User: What is the target, and where does the binder sit?

Expert: It is a NUDIX domain-containing protein from Micrococcaceae. The site spans its N-terminal strand, a second exposed strand and a nearby helical surface. The structures and binding effects here, however plausible, are computed rather than measured.

User: The target sequence is: MSNTVTISGDATAIPHSRTVIAVVVEWRGKLALFKRSQRLDHDQGLWHCITGFMEEGASPNQQAAQELQEETGLRTEDLLGFRQGQNVVVIDSQQLPWMIHTFVAISSTRRMTIDWEHDAYRWTSVGRIKRFANRVSWLDSVLSATGYVSDNASPPQLR

The starting 78-residue minibinder is: RRRRRFTFKLKGDKSLIAVVEPIPNDDDGDDDDYVTYNVVITINTDSSTTVNRYILVVPRSVKDLLRPLLPLVSIALQ

Here is the predicted structure of the unmutated complex.
Amino acid sequence: MSNTVTISGDATAIPHSRTVIAVVVEWRGKLALFKRSQRLDHDQGLWHCITGFMEEGASPNQQAAQELQEETGLRTEDLLGFRQGQNVVVIDSQQLPWMIHTFVAISSTRRMTIDWEHDAYRWTSVGRIKRFANRVSWLDSVLSATGYVSDNASPPQLR
Amino acid sequence: RRRRRFTFKLKGDKSLIAVVEPIPNDDDGDDDDYVTYNVVITINTDSSTTVNRYILVVPRSVKDLLRPLLPLVSIALQ
């Protein structure tokens, strides 16, 4: 199909108030899921990755590293790798666009110190993610954007 | 759902093509309120070609993908 459109500003603009960072944490091929605190104002008690809103003056990379450290205790020296995934644009139920800058943190350790924003964390294989029915609706899209896919053959049961 | 192509005519003999391909739903039975797409935006000018890749997530109730693509087109033109 072919379309000719004029692009105009307000409906397509994505402010920092609708821009978030999402960090997928991996250790030895497993992904960390974090249970959002009951004290949060959105998605309380749902499983997700590390997230935070963009702040003025920070780059997405800087914001992601800061959120990771604050929420898991993982510092740069704890990481074997830190890379950016594809950007995700989500159209919400009110038809407003959200930007999600996605990242992967490859941890050298499985031990994390979660902060007040999360009640628990679990390491799981990609193929077992759908067993967490109470997960944030964007999680699967973030996993796609960072190169993770469900493995239906068999989950690895390692070490 | 099927791969879709959208062509946007821009000023100055520039063109933008958005190729939209659904990511297969591997959920086994839950009502999913959102649909996810791979979007590849190619911008051709007199002197260059750029390729931008996005993941686009829209509510399942959205029937026409043209409007949801506009934010991605705007971002890609920046």

Would a candidate with binder changes K9L and I75V bind less well than the start?

Expert: Yes, far less well, by prediction. K9, on the binder's first strand, grazes target N3 and T4, while I75, on its helix, grazes target I14 and M99. The candidate has no reliable placement, which such faint contacts do not explain.

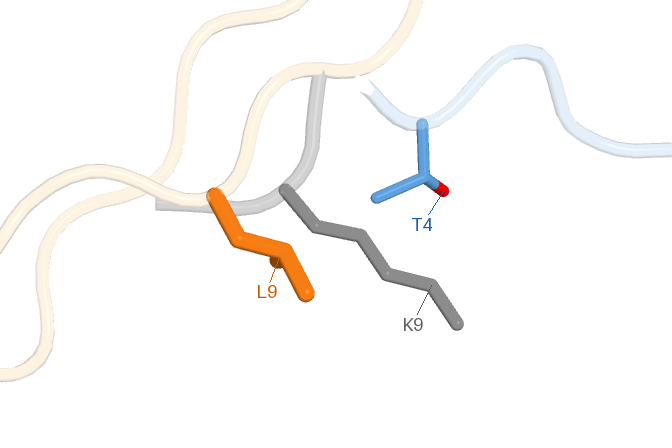
K9L beside target T4, with the old side chain gray, the new orange and target residues blue. Each close-up shows one of several predicted models, with close polar atoms joined by dashes; the text follows the consensus of the predictions, so the two can differ.

User: Characterise the effect of R4K, R5V and I23N.

Expert: Neutral in the prediction, so the start stays. On the first strand, position 4 still brushes target M1, and position 5 keeps its backbone hydrogen bond to it, which needs no particular side chain. Loop residue N23 adds a hydrogen bond to target S144 without evident benefit.

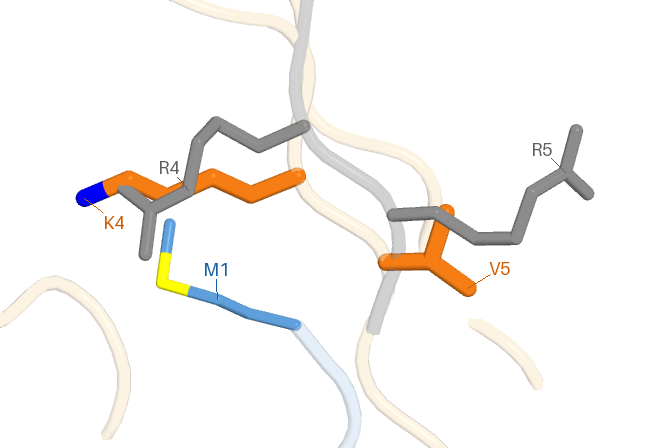
R5V and R4K with target M1.

User: Is binding lower or higher after V57L and L72M?

Expert: Predicted lower. Position 57, on the fourth strand, pairs with target V89 and I91 and rests against V90. Leucine also reaches target W138 and S141, perhaps crowding the strands. In the helix, M72 gives up leucine's packing on target V89.

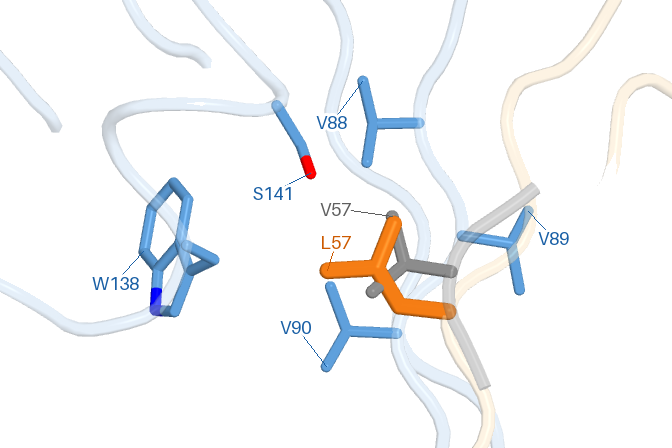
V57L with target V88, V89, V90, W138 and S141.

User: Classify Y34F, V57A and L66T: enhancing, neutral or detrimental?

Expert: Enhancing, as modelled, making this the running best. On the third strand, Y34 only skims the target, whereas F34, without the hydroxyl, settles against target V90 and S137. A57 keeps the strand pairing with less bulk, and helix residue T66 still touches target V5. The three share the credit.

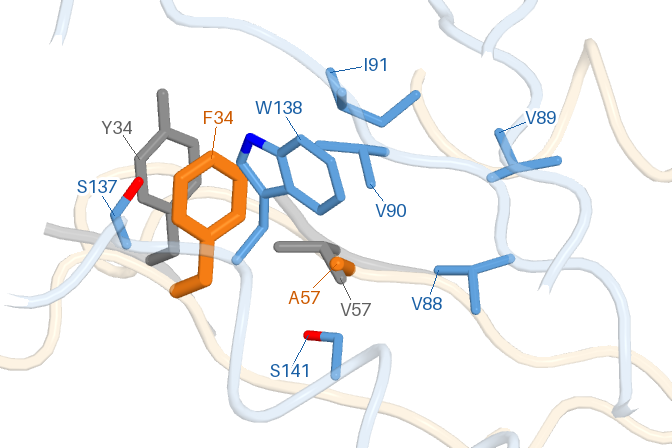
V57A and Y34F with target V88–I91, S137, W138 and S141.

User: Say we add I55V, T66L and P68Q. Gain, loss or no real change?

Expert: A large predicted loss. On the fourth strand, V55 keeps isoleucine's packing against target Q86, V88 and A145. In the helix, L66 still meets target V5, and Q68 keeps touching I91 while adding a hydrogen bond to Q95. These contacts do not explain the drop.

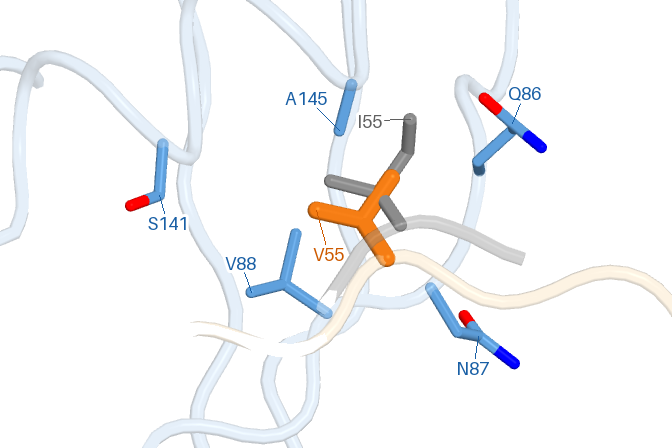
I55V with target Q86, N87, V88, S141 and A145.

User: Do I23D, D26G and I55M strengthen or weaken the complex?

Expert: They are expected to weaken it. D23 hydrogen-bonds to target S144, and M55 stretches to that same serine. However, glycine removes the salt bridge from loop residue D26 to target K130, a plausible cost.

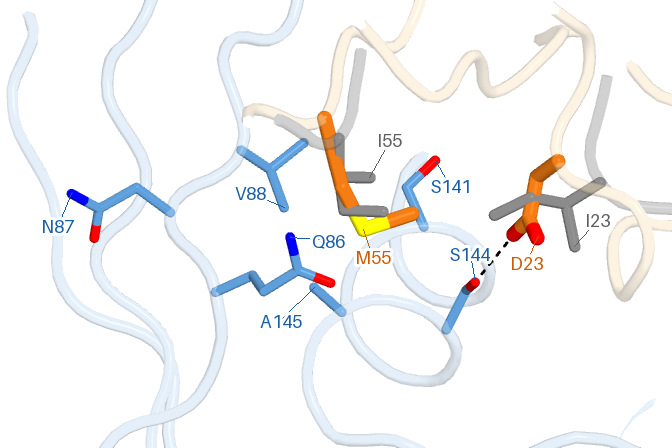
I55M and I23D with target Q86–V88, S141, S144 and A145.

User: Would D32L, P59L and L77Y bind less well than the running best?

Expert: Yes, far less well in the model, with no dependable pose. Beforehand, loop residue D32 forms a salt bridge with target R135, though near the like-charged D140. P59, on the fourth strand, packs against target I91, and helix residue L77 has no lasting contact. Losing the charge or the rigid proline could matter.

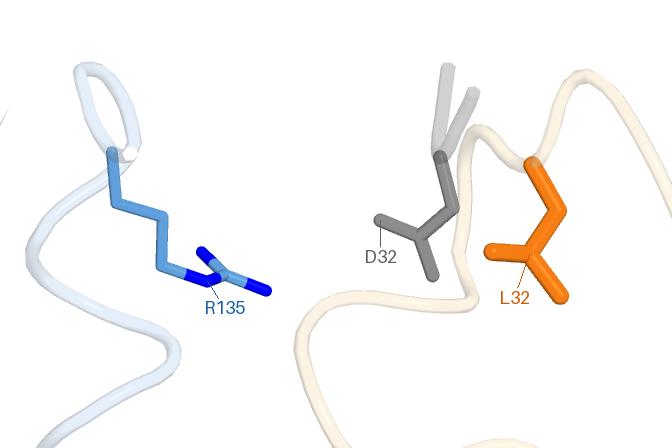
D32L near target R135, with the candidate laid onto the earlier design's pose.

User: Characterise I55G, P68A and P71M.

Expert: Unfavourable, by prediction. G55 keeps backbone pairing but has no side chain to cover target Q86, V88 and A145, which probably hurts. In the helix, A68 still touches target I91, while M71 keeps target P97 but loses I14.

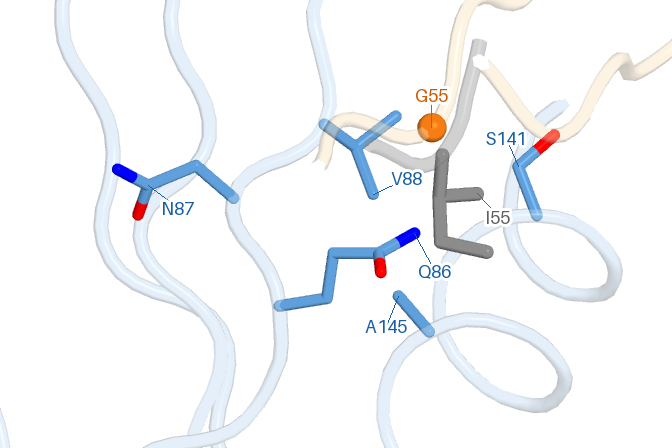
I55G with target Q86, N87, V88, S141 and A145.

User: Is binding lower or higher with K9R, I55F and L70I?

Expert: Computed to be lower, despite added contacts. R9 gains backbone bonds to target V5 and I7, F55 also reaches target S144, and helix position 70 trades a faint touch on target T12 for one on I7. The aromatic ring may be too bulky for position 55.

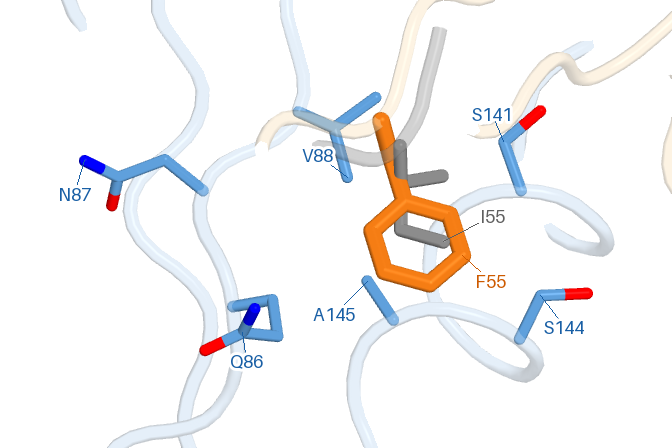
I55F with target Q86–V88, S141, S144 and A145.

User: How would you classify P59S and L77V?

Expert: Strongly detrimental in the prediction, with no convincing pose. P59's ring on target I91 may be important, but both candidates replacing it also replace L77, which could support the binder's own fold.

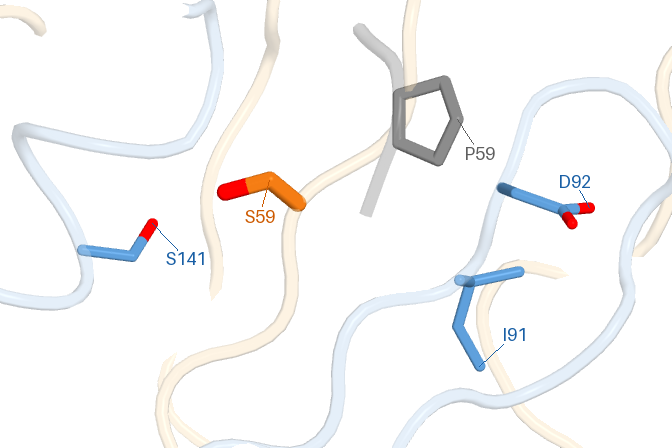
P59S near target I91, D92 and S141, with the candidate laid onto the earlier design's pose.

User: Say we introduce N25Q and D33S. Gain, loss or no real change?

Expert: A predicted gain, and the new running best. Both lie in a loop. Position 25 has no steady target contact before or after, and S33 loses aspartate's touch on target S137, so the contacts offer no explanation.

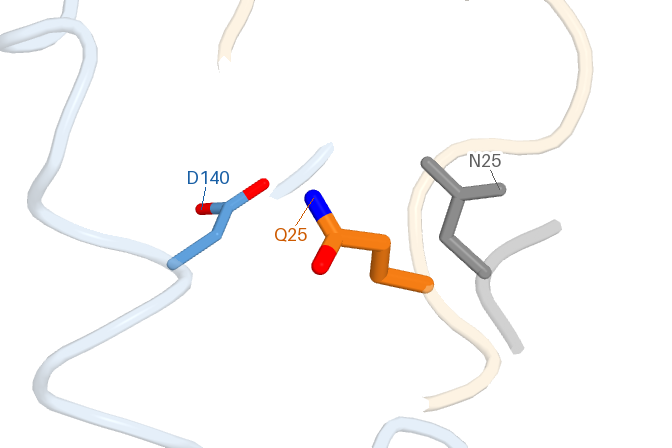
N25Q near target D140.

User: Do F6W, T36N and I55V strengthen or weaken the complex?

Expert: They strengthen it, as modelled, and are carried forward. W6 packs against target N3 where F6 had no stable contact, and the binder's first strand gains backbone bonds to target N3, V5 and I7. On the third strand, N36 preserves threonine's hydrogen bond to target S141. V55 leaves target Q86 but adds S141 and S144. Since I55V also appears in a much poorer candidate, its companions seem to matter.

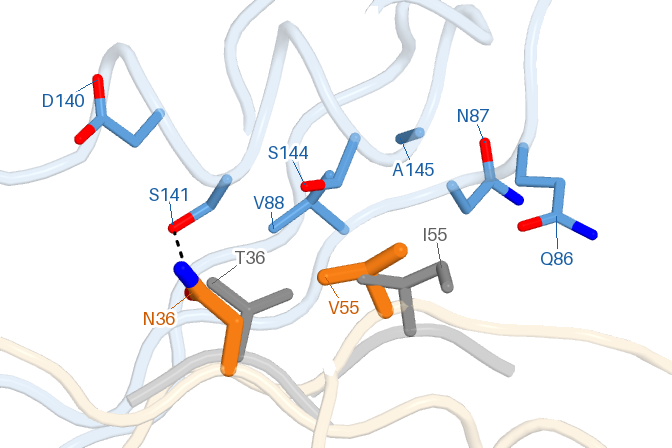
I55V and T36N with target Q86–V88, D140, S141, S144 and A145.

User: Would F34D and S74E bind less well than this running best?

Expert: Yes, that is the prediction. D34 gains a backbone bond to target S137 but abandons V90 and W138, whose nonpolar surfaces probably suit a ring better than a charge. In the helix, E74 lies against target A11–A13 but loses serine's hydrogen bond to the T12 backbone.

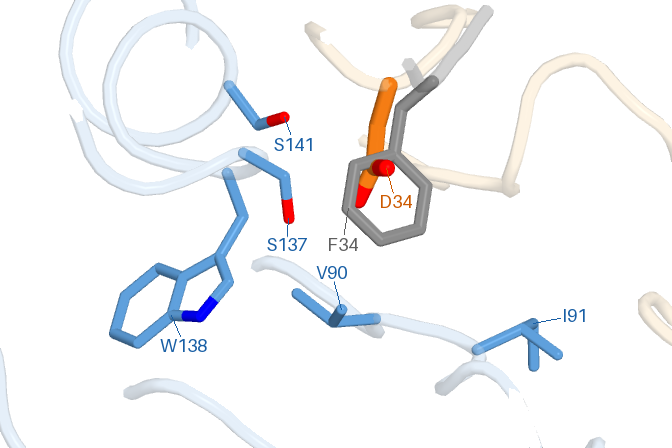
F34D with target V90, I91, S137, W138 and S141.

User: Characterise K11P, V62I and P71R.

Expert: Predicted neutral, so they are not kept. First-strand P11 newly touches target S8 and G9, and loop residue I62 meets target Q95. R71 keeps target P97 and bonds to the Q95 backbone. Binder S74 and I75 lose their contacts with target T12 and M99, possibly offsetting this.

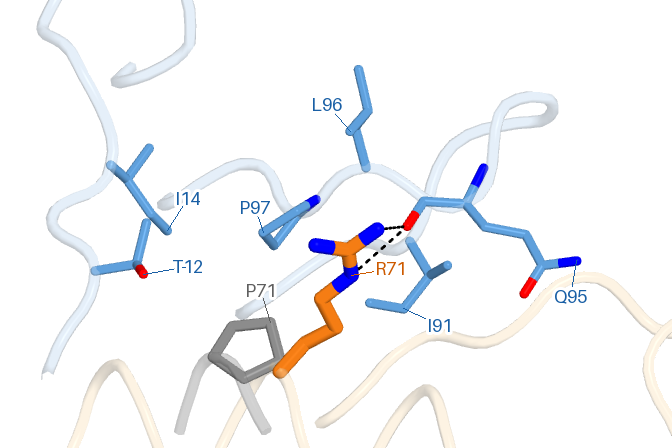
P71R with target T12, I14, I91 and Q95–P97.

User: Is binding lower or higher after D26Y, F34Q and L56K?

Expert: Much lower in the model, with no trustworthy placement. The changes remove the charge pairing with target K130, the ring against V90 and W138, and the fourth-strand leucine against V89 and I91. Any of these could be responsible.

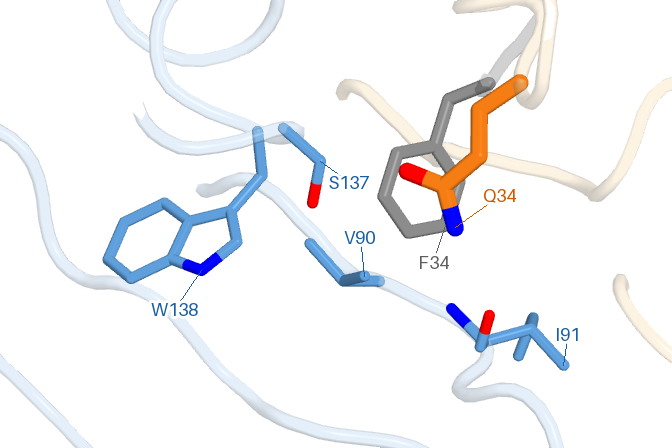
F34Q near target V90, I91, S137 and W138, with the candidate laid onto the earlier design's pose.

User: Classify R4E, V58S and P68E.

Expert: Detrimental, by prediction. E4 and E68 turn glancing contacts into packing on target M1 and I91 respectively, while fourth-strand S58 loses valine's light touch on I91. More polar groups around that isoleucine may be a poor match.

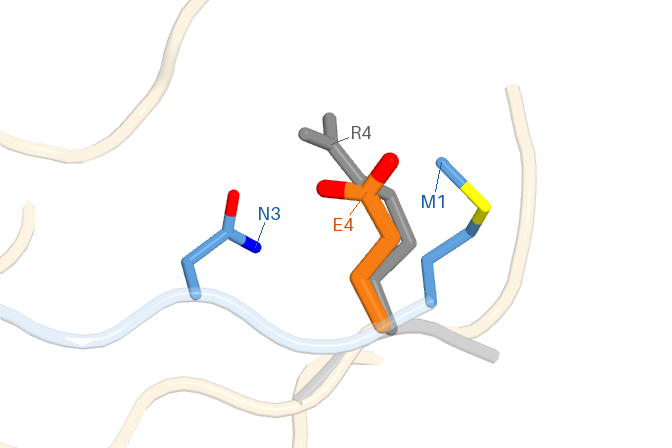
R4E with target M1 and N3.

User: Say we make G29D and V62I. Gain, loss or no real change?

Expert: No real change is predicted, and the running best stands. Loop position 29 has no steady contact either way, and I62 again reaches target Q95 without apparent reward.

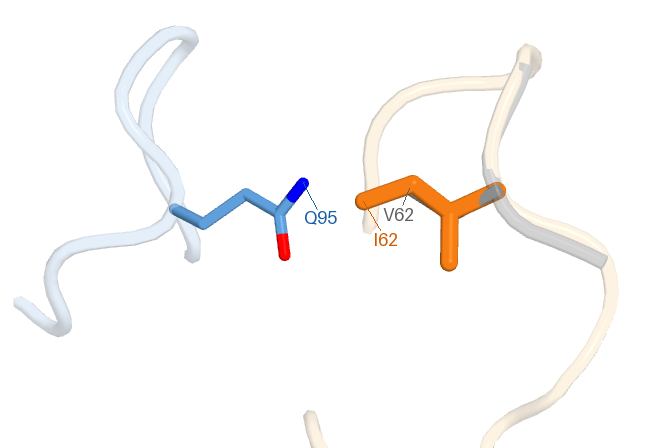
V62I with target Q95.

User: Which design is best overall?

Expert: The one carrying F6W, N25Q, D33S, Y34F, T36N, I55V, V57A and L66T, predicted to bind far better than the start, with a confidently modelled interface.

Its sequence is: RRRRRWTFKLKGDKSLIAVVEPIPQDDDGDDDSFVNYNVVITINTDSSTTVNRYVLAVPRSVKDLTRPLLPLVSIALQ

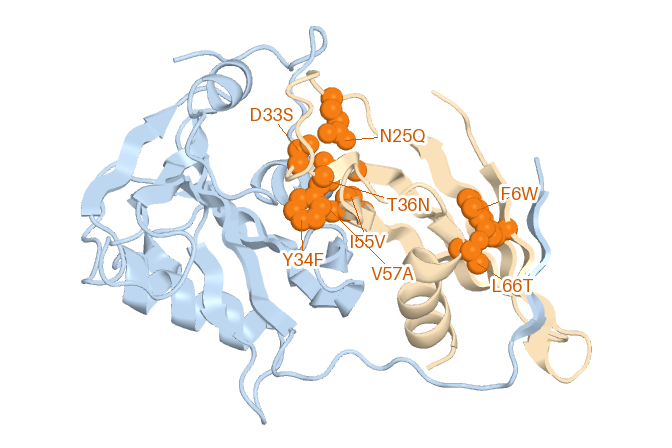
The final complex, with the target pale blue, the binder pale orange and side chains differing from the start as orange spheres.

User: What does this target want from a binder?

Expert: The predictions favour pairing along two strand edges: binder positions 5–9 with target N3–I7, and 55–57 with target N87–I91. Because the changes come in groups, individual preferences are inferences.

They point to a modest branched side chain at binder position 55, a small one at 57, and nonpolar L56 and P59 against the target's V89 and I91 patch. They also favour phenylalanine at 34 over target V90 and W138, tryptophan at 6 beside N3, a hydrogen-bonding residue at 36 for S141, and aspartate at 26 for K130.

They argue against glycine or bulky residues at 55, extra bulk at 57, polar replacements at 34 or 56, and replacing P59 and L77 together. Extra contacts at the rim, as from position 23 or 62, bring no evident predicted gain.